Tuning a minibinder against a folate pathway kinase

The target is 2-amino-4-hydroxy-6-hydroxymethyldihydropteridine diphosphokinase from Eubacteriales, an enzyme of folate biosynthesis. The site combines an exposed strand, the loop leading into it and the start of a neighbouring helix.

Target sequence: MKAEEAYIALGSNIGNRFENIQNAIKAISMIENTTVIKLSKIYETDPVGYVEQDKFLNMVVKIKTGLDPWALLERLQNIEIMLKRERTIRWGPRTIDLDILTYDDLVLNHPKLTIPHPEMLKRAFVLIPLRDIDPNIKFNGIGIDDYIKNCSDRHTVVLYKAFI

Starting binder, 67 residues: MNKNEPKLLVFYDEDGEPIAYHRLDPEIKTKEQILKKYEGAIKLFEKRGFTFEFSEEAEELLKKLEK

Modelled complex:
Amino acid sequence: MKAEEAYIALGSNIGNRFENIQNAIKAISMIENTTVIKLSKIYETDPVGYVEQDKFLNMVVKIKTGLDPWALLERLQNIEIMLKRERTIRWGPRTIDLDILTYDDLVLNHPKLTIPHPEMLKRAFVLIPLRDIDPNIKFNGIGIDDYIKNCSDRHTVVLYKAFI
Amino acid sequence: MNKNEPKLLVFYDEDGEPIAYHRLDPEIKTKEQILKKYEGAIKLFEKRGFTFEFSEEAEELLKKLEK
Repeated sequence: MKAEEAYIALGSNIGNRFENIQNAIKAISMIENTTVIKLSKIYETDPVGYVEQDKFLNMVVKIKTGLDPWALLERLQNIEIMLKRERTIRWGPRTIDLDILTYDDLVLNHPKLTIPHPEMLKRAFVLIPLRDIDPNIKFNGIGIDDYIKNCSDRHTVVLYKAFI
Repeated sequence: MNKNEPKLLVFYDEDGEPIAYHRLDPEIKTKEQILKKYEGAIKLFEKRGFTFEFSEEAEELLKKLEK
């Protein structure tokens, strides 16, 4: 299998958050030509942004995939829809958020998809789990620890559960 | 000095606009090794109707791709 490597961020702040994350990992592993090869620990974090929300559970997984970035995005979006089974009248948070962080060392700027994820380097709730599985990763020649040091949300990210 | 050695693999959309790139691994020394490393990505993008080019690094190109 010719395989590209990608990091996927998972977040959940509604319902049984841990179960939602477990179900998402299983669903990602069932994507064709795709294998989950590493899992980070799970962290609990304060939400970022201008709207009050419940706390998130966040983690990162590393995958190998034979899918191109758009096909991978489509599969992840389908998982988000599938796991959001309950009908809701409100425009509320989703059961699970799945984001492509990186896809090999590709830089992609397309209306439907930007890679690396444009907000990842500002978010400790992404970078701290990513560091679990790739502590030596660099962006723009700068190591992940230096990015984490400068994240304003750095101190809100606490270990929730070691996945083992 | 390898001034003419390509540093980027660039992908272009159907309108000829650059949309993506890989920075080539400088530790891979042969054209065969470079092509073998990136042939999977090339095939995936070509299936989408995109084209590719090996290119030297240029500030104008990077500005378009990195915003």

All structures and binding changes here come from computed assessments of predicted interfaces, and none is measured.

On the target, D105 and L106 lead into the strand running from V107 to H110, with D68, P69 and W70 alongside. The binder's second strand pairs with the target strand through backbone hydrogen bonds, I19 to target N109 and Y21 to target V107. Binder A20 rests against target L106 and L108, while binder H22 lies against D105 and L106 and hydrogen bonds to the former. Binder F45, R48 and F50 gather around target W70, with F45 also reaching L106. Target D68 touches binder L44 and forms a salt bridge with R48.

Each step mutates the reference, meaning the best design so far, which at first is the starting binder.

Step 1. With K3E+F45M+L65V, the binder is predicted to perform like the reference. In the first helix, methionine covers target W70 and L106 just as phenylalanine does. In the second, V65 turns a glancing contact into packing against target V107 and a backbone hydrogen bond to N109. Loop position 3 has no lasting contact either way, and binder A20 loses target L106. Gains and losses may cancel, and the mutations are not kept.

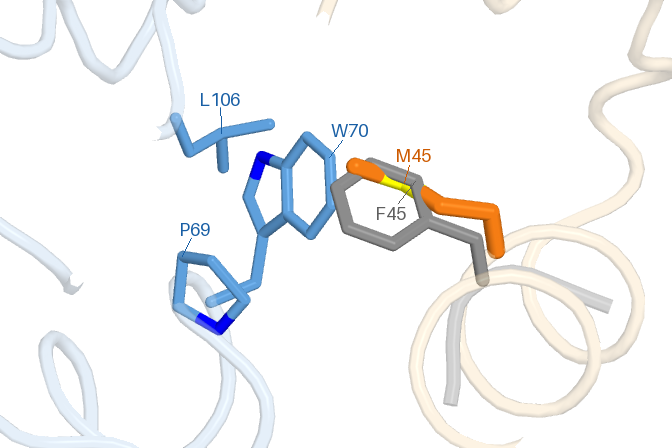
F45M beside target P69, W70 and L106, with the old side chain gray, the new one orange and target residues blue. Each close-up shows one of several predicted models, with close polar atoms joined by dashes; a bond that most other predictions lack is treated as absent in the text.

Step 2. Taken alone, the A20Y variant may well bind far less tightly than the reference, according to the prediction. Alanine sits on the pairing strand, facing target L106 and L108, and with tyrosine there the binder cannot be placed reliably. The likely reason is that a space suited to a methyl group cannot take a ring without parting the strands.

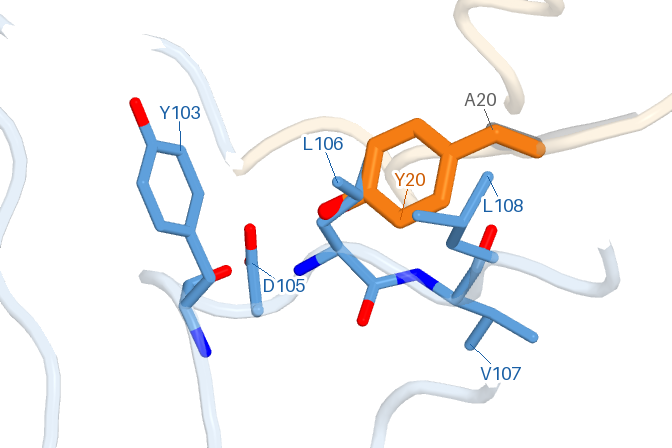
A20Y laid onto the earlier design's pose, with target Y103 and D105 through L108.

Step 3. Adding R48K+L65Q+E66W is expected to make binding much weaker. In the reference, R48 pairs with target D68 and lies against W70, while L65 and E66 on the second helix only graze the target strand. No dependable complex emerges. Lysine keeps the charge but lacks the flat guanidinium group that suits an indole ring, although either of the other mutations could be responsible.

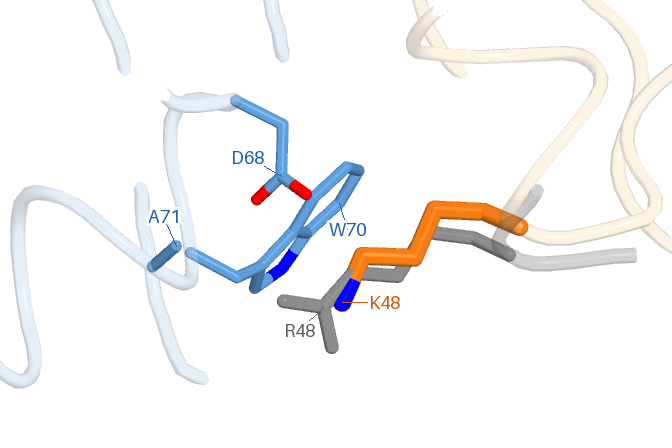
R48K with target D68, W70 and A71.

Step 4. With H22Y+L44Y+L65V, the binder is predicted to outperform the reference. On the strand, Y22 gives up histidine's hydrogen bond to target D105 but still lies against D105 and L106. On the first helix, Y44 keeps target D68 and also reaches W70, while V65 gains a backbone hydrogen bond to target N109. The binder shifts, losing the contact between its A20 and target L106 as well as its R48 salt bridge. Broader aromatic packing plausibly outweighs those losses, but no single mutation can take the credit. This variant becomes the reference.

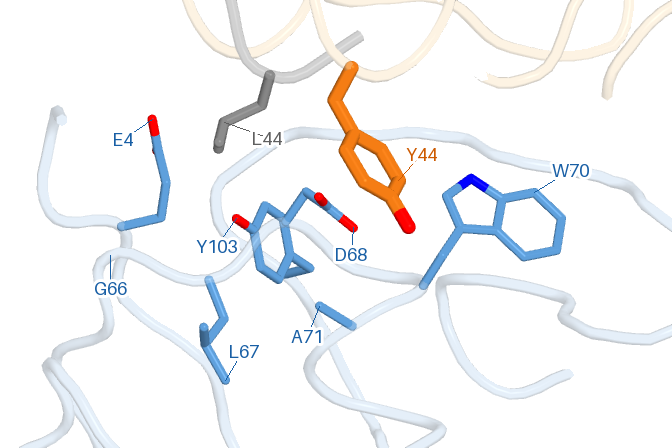
L44Y among target residues including L67, D68, W70 and Y103.

Step 5. As modelled, the Y21M+Y22H+R48F variant may well bind far less tightly than the reference. It changes three contacts together: Y21 on target V107, Y22 on D105 and L106, and R48 on W70. No trustworthy pose remains to show which matters. Histidine at 22 is accommodated in the starting binder, which points tentatively toward the other two mutations.

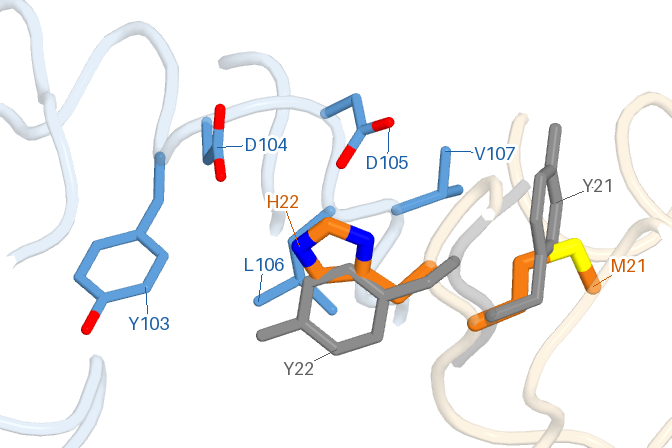
Y22H and Y21M with target Y103 through V107.

Step 6. Adding L8D+Y22R+Y44L should make predicted binding much weaker. Both recently acquired tyrosines go, one from target D105 and L106 and the other from D68 and W70, and the binder finds no convincing position. L8 has no steady contact with the target, but a charge in the first strand might disturb the binder's own fold. These effects cannot be separated.

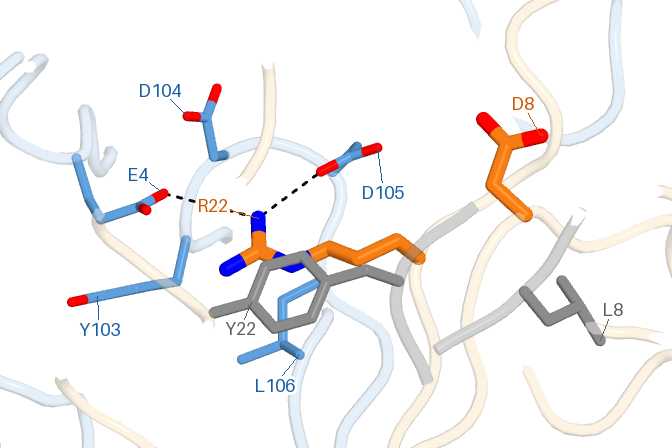
Y22R and L8D with target E4 and Y103 through L106.

Step 7. With E56D, the binder is computed to perform about like the reference. Neither acid makes a lasting target contact from this loop, so shortening the side chain while keeping its charge probably changes little at the interface. The reference keeps E56.

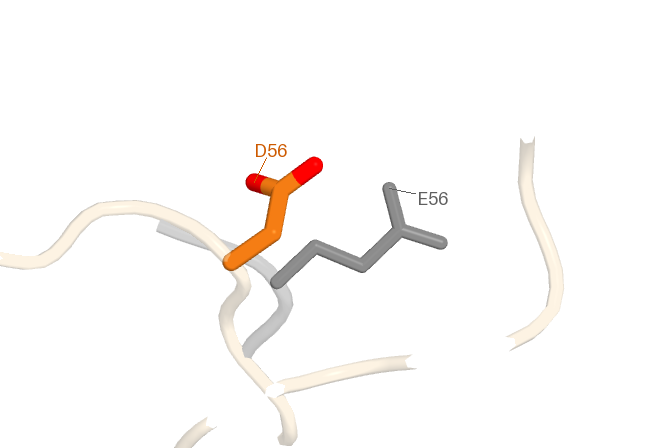
E56D, with no target residue near enough to draw.

Step 8. The L24Y+V65L+K67Q variant is predicted to bind far less tightly than the reference. Returning to leucine at 65 reduces the backbone hydrogen bond with target N109 to a faint touch, and Q67 loses lysine's marginal contact with the same residue. Loop position 24 engages the target in neither form. Binder Y38 gains a hydrogen bond to target D105, apparently without compensating. This fits a useful role for V65, though it does not isolate one.

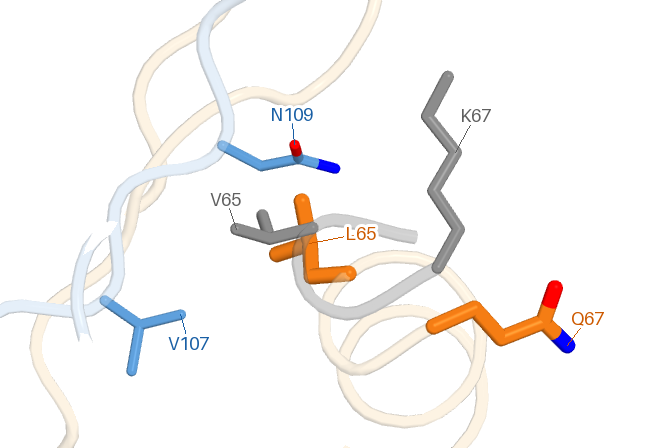
V65L and K67Q with target V107 and N109.

Step 9. Adding E66F is expected to weaken binding greatly. The glutamate, at the end of the second helix, only brushes target V107, yet the variant has no reliable pose. Such a slight contact does not explain so large a loss.

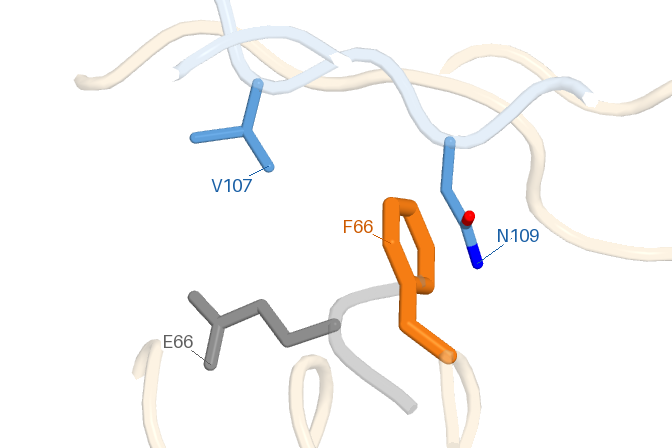
E66F with target V107 and N109.

Step 10. With Y21S, the binder is predicted to underperform the reference by a wide margin. Y21 both pairs with the backbone of target V107 and packs against it, and the serine variant cannot be docked with confidence. Serine could in principle make the same backbone bond, so the loss probably reflects the missing ring and a weaker preference for strand geometry.

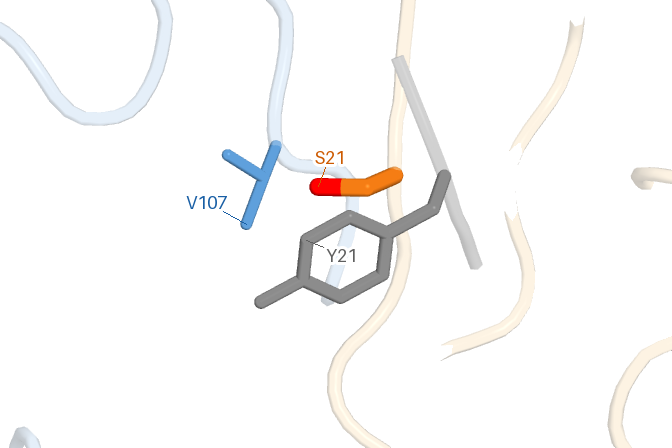
Y21S with target V107.

Step 11. On its own, the K37S variant may well bind less tightly than the reference in the model. K37, in the first helix, has no steady target contact, and serine just grazes target K2. The pose moves, however: binder N2 meets target N140, binder R23 meets target D105, and V65 loses its hydrogen bond to target N109. As in step 8, losing that bond accompanies a decline despite new contacts elsewhere.

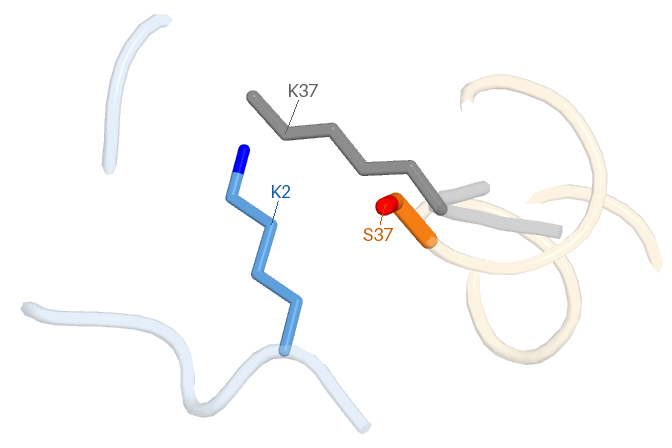
K37S with target K2.

Step 12. Adding F50I should make modelled binding much weaker. F50 reaches from a loop onto target W70, and with isoleucine no credible complex is found. Hydrophobicity alone seems insufficient here, perhaps because a shorter, branched side chain cannot reproduce the contact between two aromatic rings.

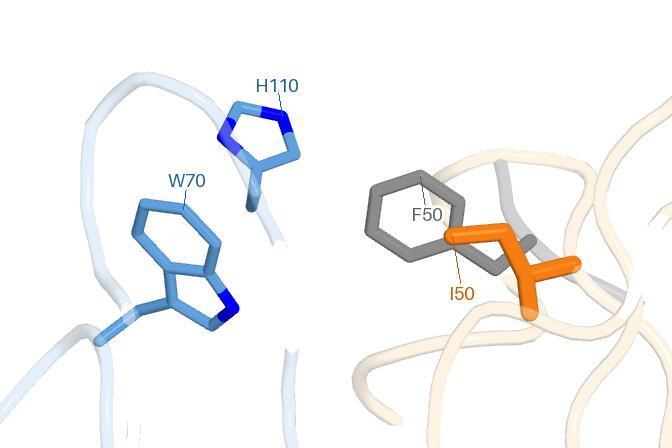
F50I with target W70 and H110.

Step 13. With Y22F, the binder is predicted to fall far below the reference. Y22 lies against target D105 and L106, and removing just its hydroxyl leaves the binder's placement uncertain. A polar group, which the original histidine also offers, may suit this acidic loop. Y22 shows no hydrogen bond to the target, though, so the contacts do not settle the reason.

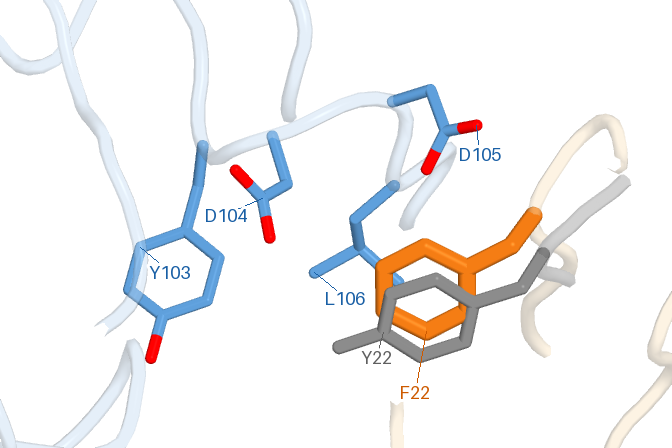
Y22F with target Y103, D104, D105 and L106.

Step 14. Taken alone, the Y21L variant is expected to bind far less tightly than the reference. Leucine retains both the backbone hydrogen bond and the packing with target V107, so the contacts offer no explanation. Together with the serine result, this suggests that tyrosine's broad ring, or its support of the binder's strand, is what counts.

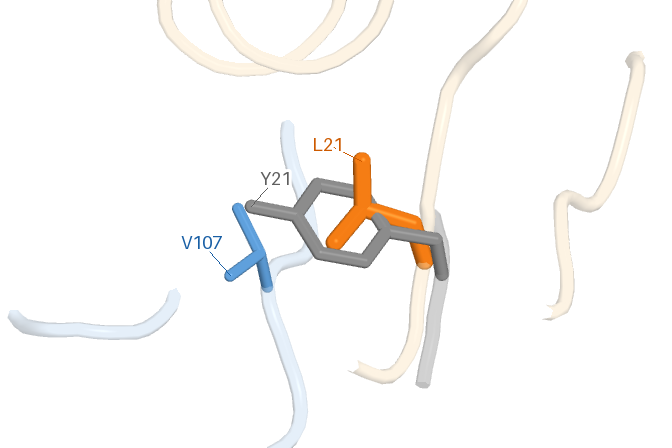
Y21L with target V107.

Step 15. Adding K37D+F45W+E66P should make computed binding much weaker. In the current reference, F45 sits against target L106 and L108, and the variant yields no dependable pose. Tryptophan may be too bulky there, proline may distort the end of the second helix, and aspartate reverses the charge at a position already sensitive to serine. Any of them could contribute.

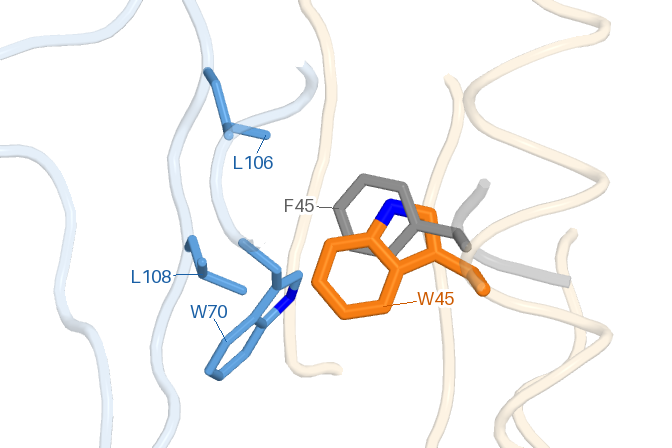
F45W with target W70, L106 and L108.

Step 16. With A20L+Y38S+E66Q, the binder is predicted to underperform the reference heavily. Of the original residues, A20 packs against target L108, E66 skims target V107 and Y38 in the first helix has no lasting contact. The variant cannot be placed reliably. Crowding at position 20 would agree with step 2, but the accompanying mutations leave that unproven.

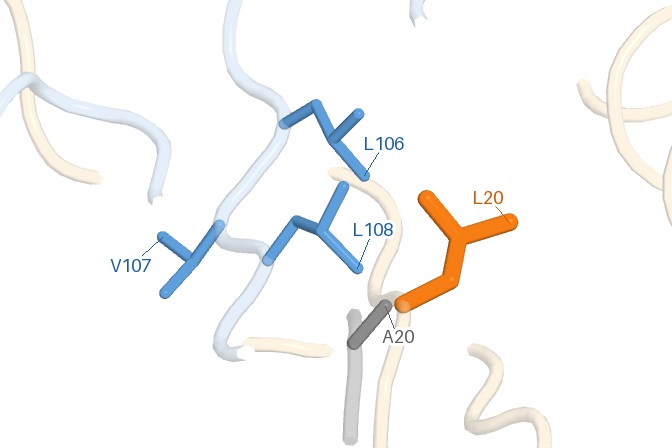
A20L laid onto the earlier design's pose, with target L106, V107 and L108.

Step 17. Taken alone, the F45M variant may well bind more tightly than the reference, by the model's estimate. Phenylalanine contacts target L106 and L108, whereas methionine contacts L106 and W70. Its flexible chain probably fits better between the target's loop and helix. The same mutation brings no net gain in step 1, so its benefit may depend on the pose adopted in step 4, or be masked earlier by its companions. This variant becomes the reference.

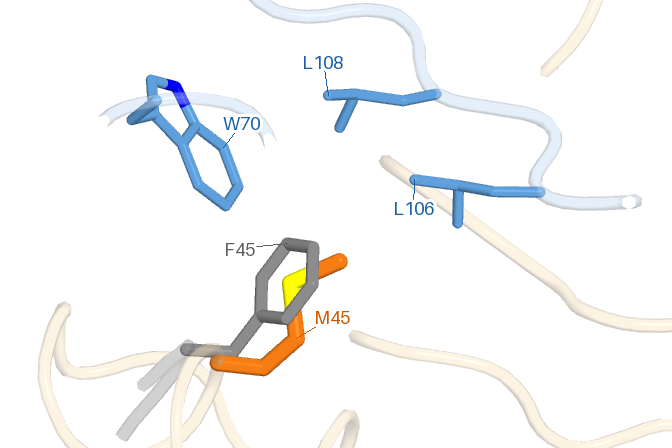
F45M with target W70, L106 and L108.

The best design overall carries H22Y+L44Y+F45M+L65V. It has a confidently modelled interface and is predicted to bind far better than the starting binder.

Final sequence: MNKNEPKLLVFYDEDGEPIAYYRLDPEIKTKEQILKKYEGAIKYMEKRGFTFEFSEEAEELLKKVEK

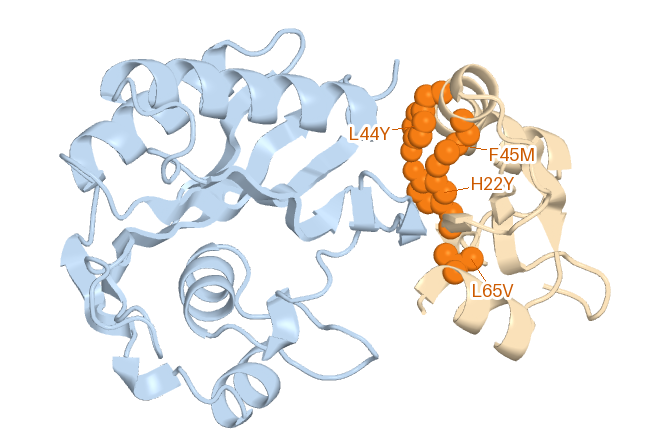
The whole final complex, with the target pale blue, the binder pale orange and side chains that differ from the start as orange spheres.

Against this target, the predictions favor a binder strand whose positions 19 and 21 pair with the backbone of target N109 and V107. Along it they prefer a small alanine at 20 facing target L108, tyrosine at 21 over V107, and tyrosine, hydroxyl included, at 22 against D105 and L106. Around target W70 they favor tyrosine at 44, which also covers D68 and P69, flexible methionine at 45, arginine at 48, and phenylalanine at 50, which also meets H110. Valine at 65 accompanies a further backbone hydrogen bond to target N109. The evidence for binder positions 44, 48 and 65 comes only from combined mutations.

The predictions argue against bulk at 20, serine or leucine at 21, phenylalanine at 22 and isoleucine at 50. They also call for care with binder K37 and E66, where single mutations weaken modelled binding even though those residues have little or no contact with the target.